# Fitting a nanobody to a sigma-70 region 4 protein

The surface this binder covers is a patch of helices and an adjoining loop, where a tryptophan and several leucines lie among lysines, arginines and other polar side chains. It belongs to the RNA polymerase sigma-70 region 4 domain-containing protein of *Negativicoccus succinicivorans*, and the binder is a nanobody (VHH). All structures and binding effects here come from computation, not experiment.

Target sequence: MIKCNRQARAELEGLREMNARIDALIMDREKLAARATSLARPLSEPVSGTRQSDIANAAAKLVDMGREIDRTIDEYYERKDQILEKINALSDARYRLLLSWYYVQTERLTLEEVADKMGYHHQSLRRLHVLALDAYQKKHFS

Starting nanobody: QVQLVETGGGLVQPGGSLRLSCTASGFPLSSDDTTWYRQAPGKQRELVAVIMKVGGIPNYTDSVRGRFTISRDNTKNMVYLQMNSLKPEDTAVYYCNVFSSTSWGQGTQVTVSS

In silico complex, binder last:
Amino acid sequence: MIKCNRQARAELEGLREMNARIDALIMDREKLAARATSLARPLSEPVSGTRQSDIANAAAKLVDMGREIDRTIDEYYERKDQILEKINALSDARYRLLLSWYYVQTERLTLEEVADKMGYHHQSLRRLHVLALDAYQKKHFS
Amino acid sequence: QVQLVETGGGLVQPGGSLRLSCTASGFPLSSDDTTWYRQAPGKQRELVAVIMKVGGIPNYTDSVRGRFTISRDNTKNMVYLQMNSLKPEDTAVYYCNVFSSTSWGQGTQVTVSS
Repeated sequence: MIKCNRQARAELEGLREMNARIDALIMDREKLAARATSLARPLSEPVSGTRQSDIANAAAKLVDMGREIDRTIDEYYERKDQILEKINALSDARYRLLLSWYYVQTERLTLEEVADKMGYHHQSLRRLHVLALDAYQKKHFS
Repeated sequence: QVQLVETGGGLVQPGGSLRLSCTASGFPLSSDDTTWYRQAPGKQRELVAVIMKVGGIPNYTDSVRGRFTISRDNTKNMVYLQMNSLKPEDTAVYYCNVFSSTSWGQGTQVTVSS
């Protein structure tokens, strides 16, 4: 298919991907924190320099990951606010609702789940989705 | 689990008006999109109006545009549906819900009859 709404898709899908990336970063940090706790168990045995270095490295990485998560969350909300403004500039109420519920809600629904919430047949919503992206593209990327 | 309560339904003549109210205990309605749906006997539940979390932007199905107004009062934690110029085809049980909830209140009956 000709990419008549390529920029609209990239921008809106990017917001969903950023939401998913935040979840992944939090999970990765939790895994590292669990390993760091294991390394810091009470010292009933002699501590080697390698273990103490590993504890310090894990602690530093946890701080770095926390800062990355905070920056990514801040960028996500800024991008979300900008995208919501662009969605709300569309004249068709069906386009505004579809794009908001599919791309902007933190609970990432499938298009079929959005269709159910809107009371649309699934195939009709897939067509409406293309039309909504085309309208977004025309409005904001002409 | 969100608990939604709908009130304000009743019997009115064609051309009349009603104001429906939606509230939720322990859940700020400003934190999510609030939707009014309706269900007539033997029909599927259909979307009527949405008030968006951000900016309070209203959205309406075509059959009610210009006649119904959705609004939110954050200090009272209430969402309203002002229904004017009511028609017999508006007869239904009206429900409110929020985007994040899959549980339904009891609804409020609106009957438009001469």

Residues are numbered sequentially along each chain, not by an antibody scheme. Each variant is made from the best design so far, the incumbent, and compared with it.

At the start, the target's W101 is surrounded by binder residues D33 in CDR1, V50 in CDR2, F99 in CDR3 and L47 in the framework. CDR2 also spreads over target L84, N88, A93, R96 and L97, while framework Y37 hydrogen-bonds to the backbone of target K117.

## The CDR loops against the target's helices

Q: Does G55I, in CDR2, favour binding or disfavour it?

A: It strongly disfavours it, the prediction says. Binder G55 has no steady contact with the target, and the isoleucine variant cannot be placed reliably, so contacts do not explain the loss. The starting design remains the incumbent.

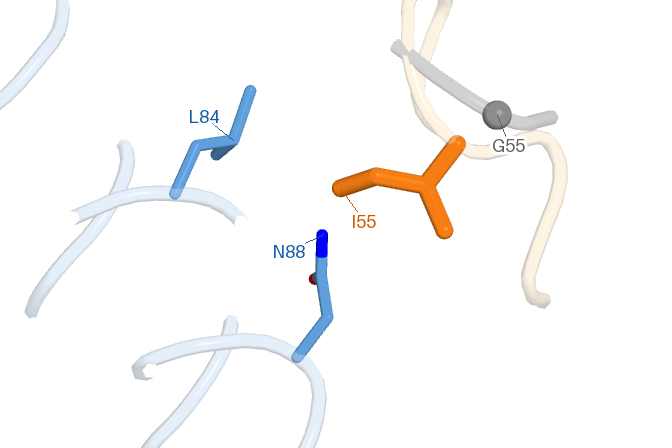
G55I near target L84 and N88, with the old side chain in gray, the new one in orange and target residues in blue. These views use one predicted model apiece and draw its polar contacts as dashes; the description keeps to bonds found in a majority of the models.

Q: I only have budget for variants that improve binding. Does D33E with F99L qualify?

A: It doesn't; predicted binding falls sharply. Binder D33 hydrogen-bonds to target W101 and Q105, and binder F99 rests against target W101, Q105, L109 and K117. With a longer acid in CDR1 and no ring at this CDR3 position, no dependable complex emerges. Either substitution could be responsible, and neither is kept.

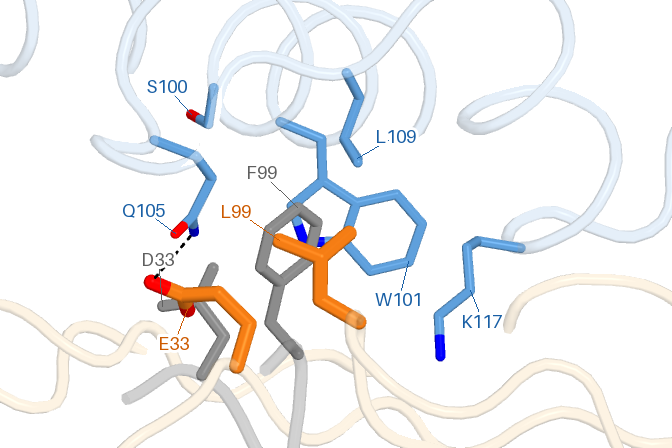
F99L and D33E with target S100, W101, Q105, L109 and K117.

Q: Do M52Q and V54W together, both in CDR2, leave binding better or worse than the incumbent's?

A: Far better, as modelled. Binder M52 lies against target L97, whereas Q52 hydrogen-bonds to target S100. Binder V54 reaches only target L84, whereas W54 extends across K80, L84, V104 and Q105. Nearby, binder N59 gains contact with target L97, and binder I57 loses target N88.

An amide suits a serine hydroxyl, and a broad indole can cover both nonpolar residues and the carbon stems of polar ones. Either may explain the gain, and both substitutions enter the new incumbent.

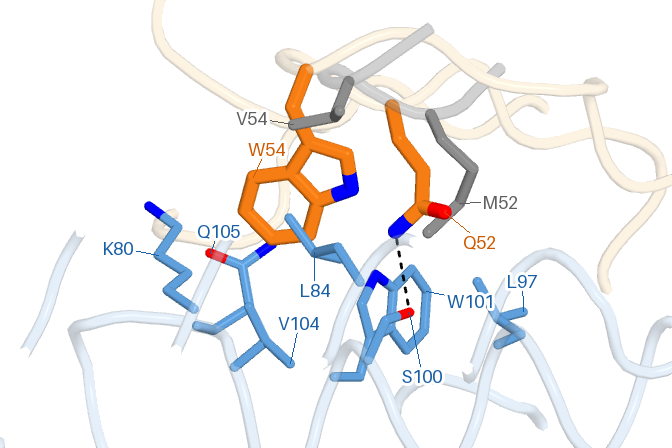
V54W and M52Q with target K80, L84, L97, S100, V104 and Q105.

Q: Can I order N59Y, in CDR2, without worrying about losing binding?

A: Yes, binding is expected to improve. Binder N59 touches target A93 and L97, and tyrosine keeps both while adding R94. Its less polar side chain plausibly suits this partly hydrophobic stretch of helix. Elsewhere, binder T35 meets target W101, and binder K53 sits close to the similarly charged target K80. Y59 is carried forward.

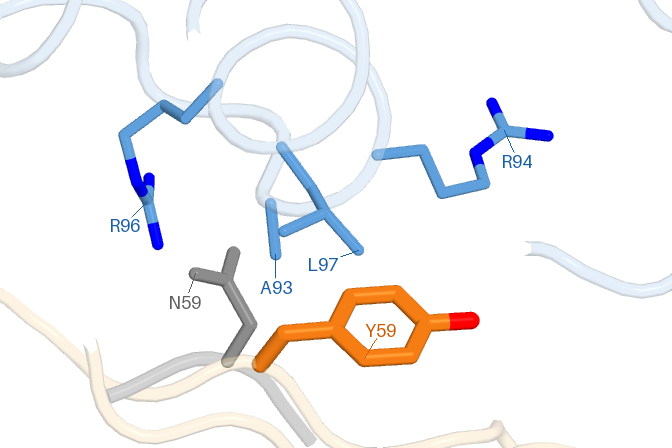
N59Y with target A93, R94, R96 and L97.

## Around the target's W101

Q: Does D33Q, in CDR1, help binding or hinder it?

A: It hinders predicted binding severely. Binder D33 hydrogen-bonds to target W101 and Q105. Glutamine still bonds to W101 and leans against it, but loses Q105. Binder T35 also parts from target W101, binder W54 from target V104, and binder K53 from target K80. The short, charged aspartate may be what bridges W101 and Q105, and it stays.

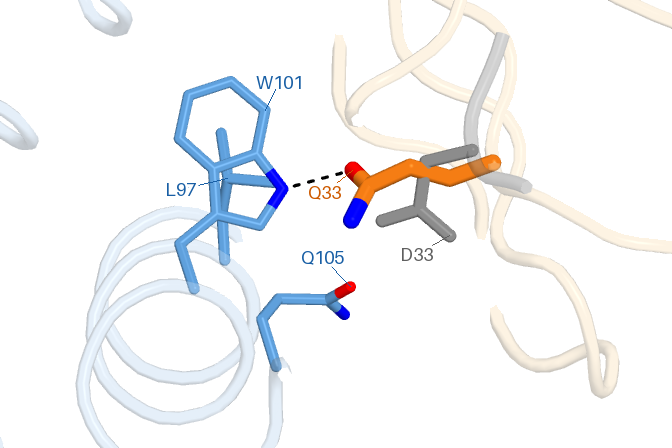
D33Q with target L97, W101 and Q105.

Q: My budget covers only improvements in binding. Does F99T, in CDR3, make the cut?

A: It doesn't; computed binding drops a long way. Threonine keeps the backbone hydrogen bond to target K117 and the contacts with L109 and K117, but no longer reaches W101 or Q105. Among other shifts, binder T35 loses target W101 while binder L47 gains it. The likely lesson is that the backbone bond is not enough without the ring's coverage. F99 stays.

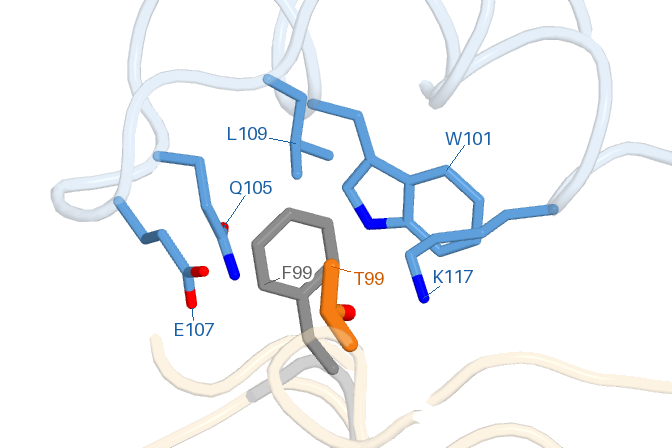
F99T with target W101, Q105, E107, L109 and K117.

## CDR2 and the helices beneath it

Q: Is binding better or worse than the incumbent's with I57L?

A: Neither; predicted binding looks about equal. Binder I57 only grazes target R96, while leucine settles against it, and binder W54 picks up target K80 and Q105. The added contact brings no clear benefit, so the incumbent stands.

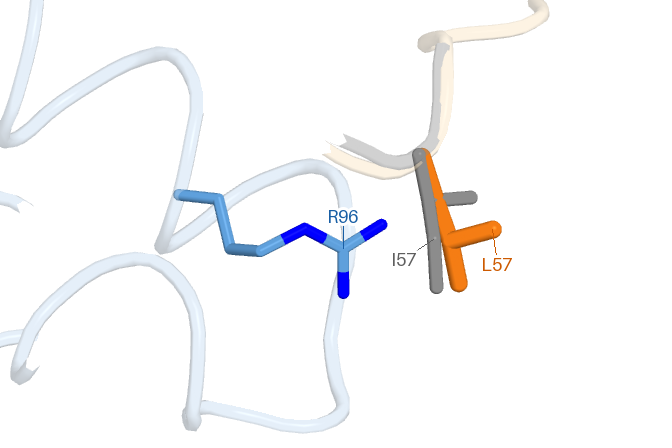
I57L beside target R96.

Q: Can I order W54N without putting binding at risk?

A: No, binding is expected to drop steeply. In the incumbent, binder W54 covers target L84, S100 and V104. With asparagine there is no trustworthy bound arrangement to inspect. A small polar amide probably cannot replace a large ring on this mostly nonpolar patch, and W54 is retained.

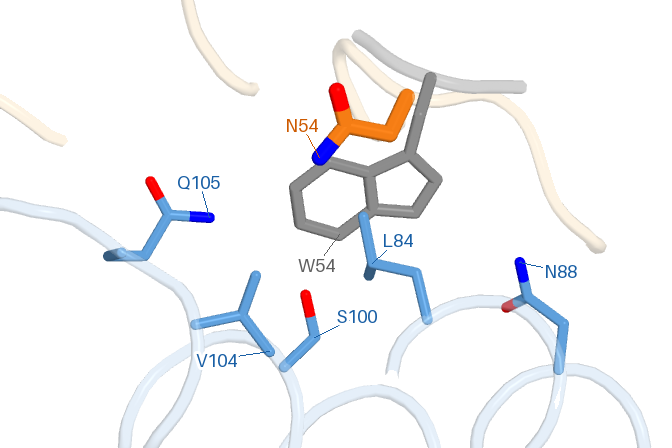
W54N with target L84, N88, S100, V104 and Q105.

Q: Does I57L combined with Y59P favour binding or disfavour it?

A: Neither, it seems from the prediction. Here binder L57 only brushes target R96, as isoleucine does. Binder P59 keeps target L97 but gives up the tyrosine's contacts with A93 and R94, and binder T35 loses target W101. The contacts do not explain why so little changes, though nonpolar contact with L97 may matter more than the ring's reach. Neither substitution is adopted.

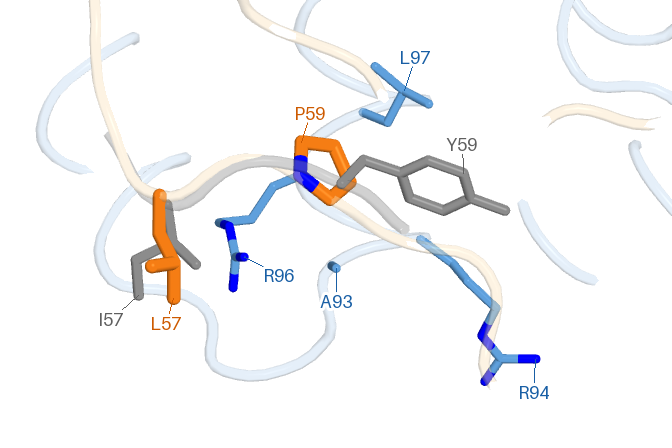
Y59P and I57L with target A93, R94, R96 and L97.

Q: If I can pay only for better binding, does V50L with I57V qualify?

A: It doesn't; modelled binding is far worse. Binder V50 sits against target L97 and W101, binder I57 skims target R96, and the variant finds no convincing position on the target. Leucine might crowd the space that V50 fills, but the two substitutions are not tested separately. Both are dropped.

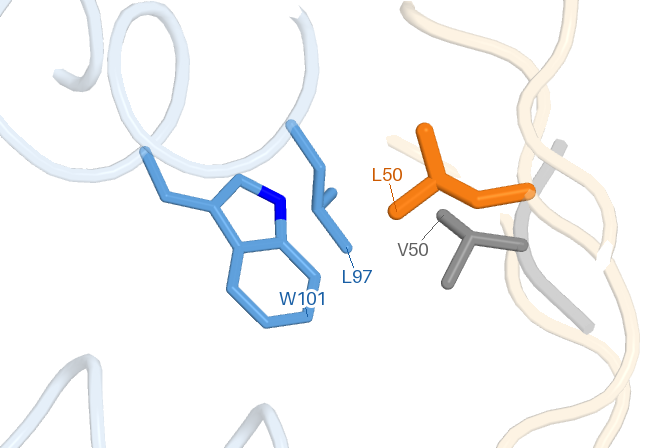
V50L with target L97 and W101.

Q: Does I57F leave the nanobody binding better or worse than the incumbent?

A: Neither; computed binding is about level. Phenylalanine lies against target R96, which isoleucine hardly reaches, while binder W54 loses target S100. Aromatic rings often pair well with arginine, yet as with leucine, closer contact gives no evident advantage. I57 stays.

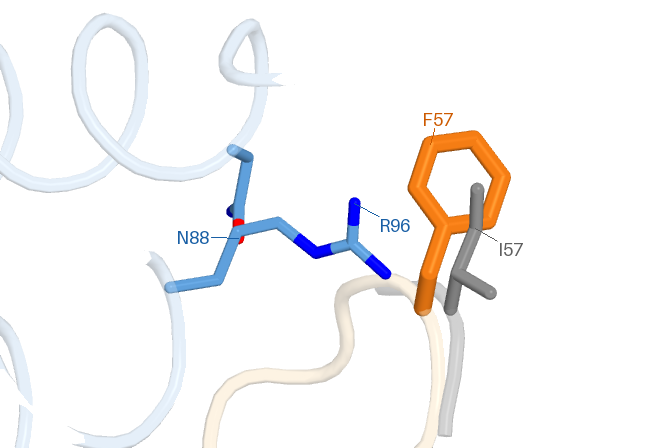
I57F with target N88 and R96.

## The centre of the site and its edges

Q: Is it safe to order T35A, in CDR1, with V50T, in CDR2?

A: No, a large loss of binding is predicted. Binder T35 and V50 both touch target W101, and V50 also meets target L97. The variant's placement is too uncertain to give new contacts. Shortening one side chain and making the other polar could each weaken the packing around the tryptophan. The incumbent is unchanged.

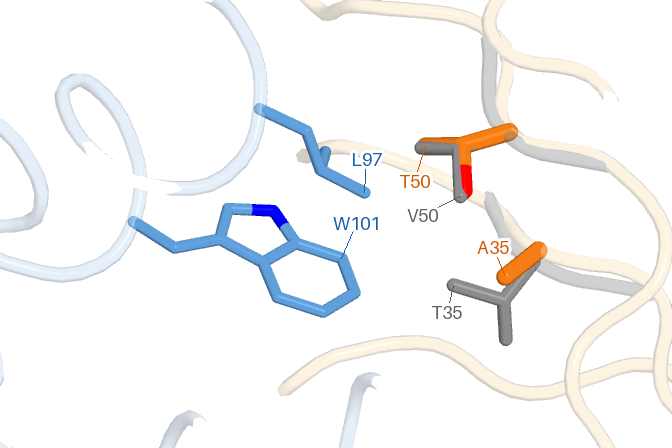
V50T and T35A with target L97 and W101, the variant laid onto the earlier design's pose.

Q: Do F99G and S101H, both in CDR3, work for binding or against it?

A: Heavily against it, by the prediction. Glycine gives up binder F99's packing against target W101, Q105, L109 and K117, along with its backbone hydrogen bond, leaving a faint touch on K117. Binder S101 grazes target K117, and histidine grazes target E107 instead. Losing the ring is the likelier cause, given F99T, although S101H may contribute. Neither is kept.

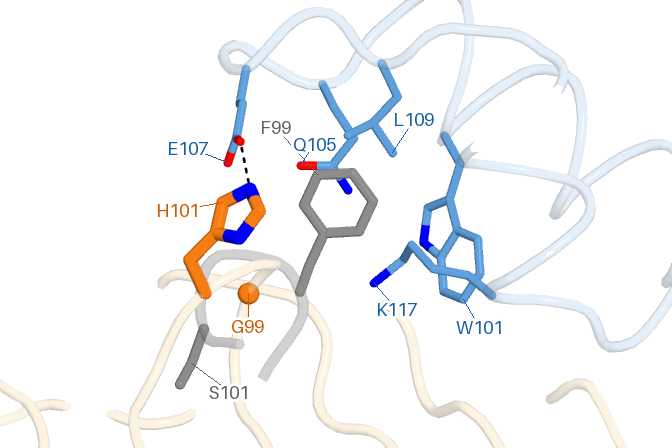
F99G and S101H with target W101, Q105, E107, L109 and K117.

Q: I can fund only variants that improve binding. Does G55I with G56N, in CDR2, qualify?

A: It qualifies; predicted binding goes up. Neither binder glycine has a lasting target contact. Now I55 nestles against target I87, R96 and S100, and N56 makes a backbone hydrogen bond to target N88. Binder Y37, L47 and Q52 gain packing against target K117, M118 and L97 respectively. Binder K53 moves away from target K80, and binder W54 loses target S100.

G55I alone fares badly in the starting design, so its effect appears to depend on context. The difference could come from N56, from the substitutions already adopted, or from both. I55 and N56 join the incumbent.

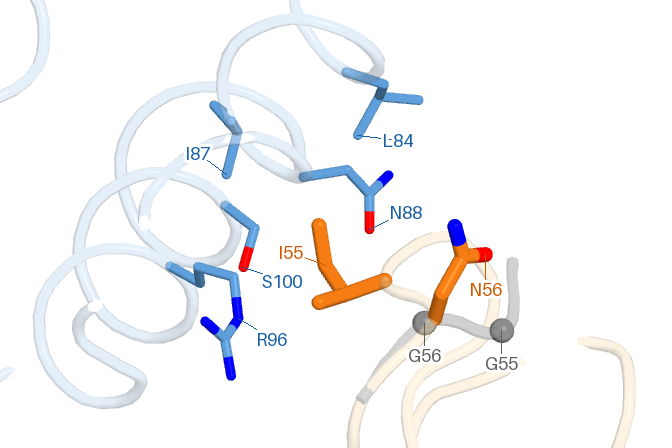
G55I and G56N with target L84, I87, N88, R96 and S100, the old binder laid onto the new pose.

Q: With T35V in CDR1 and Y59R in CDR2, is binding better or worse than the incumbent's?

A: Much worse, as computed. Binder T35 touches target W101, and binder Y59 covers target A93, R94 and L97, but the variant yields no reliable complex. Arginine may be repelled near target R94 and R96, and valine removes a hydroxyl beside W101. Their effects cannot be separated, and neither is adopted.

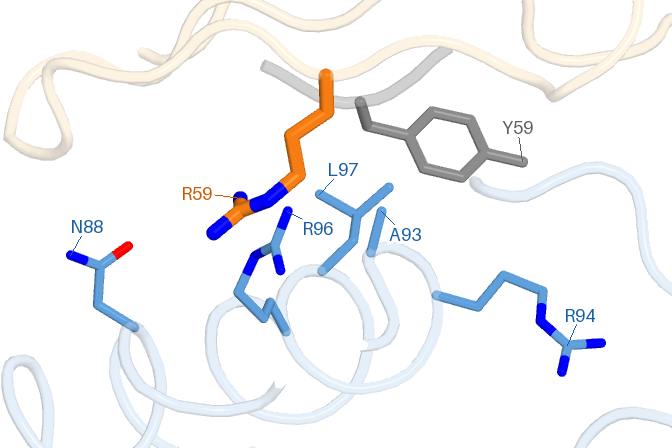
Y59R with target N88, A93, R94, R96 and L97.

## The whole interface

The best design carries M52Q, V54W, G55I, G56N and N59Y. It is predicted to bind far better than the start, and its interface is modelled with confidence.

Final nanobody: QVQLVETGGGLVQPGGSLRLSCTASGFPLSSDDTTWYRQAPGKQRELVAVIQKWINIPYYTDSVRGRFTISRDNTKNMVYLQMNSLKPEDTAVYYCNVFSSTSWGQGTQVTVSS

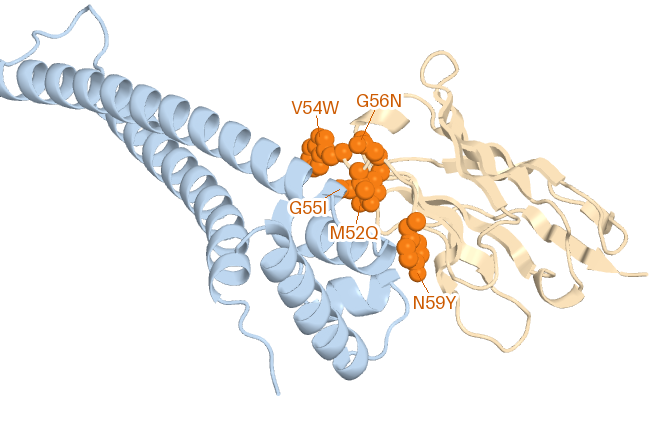
The final complex, with the target in pale blue, the binder in pale orange and side chains that differ from the start as orange spheres.

The predictions favour a binder that keeps target W101 closely surrounded: a short acid at binder position 33 bonding to target W101 and Q105, an aromatic ring at binder position 99, and compact T35 and V50 alongside. Every variant that alters these binder positions does much worse, though 35 and 50 change only in paired substitutions.

In CDR2, they favour a large aromatic at 54 over target L84 and V104, together with a hydrogen-bonding glutamine at 52. In that setting, I55 and N56 jointly extend the interface toward target I87 and N88. Binder position 59 does well with tyrosine against target L97, while 57 accepts isoleucine, leucine or phenylalanine about equally. The changes to avoid are lengthening 33, shrinking 99, putting a small polar residue at 54 and, less certainly, placing a positive charge at 59.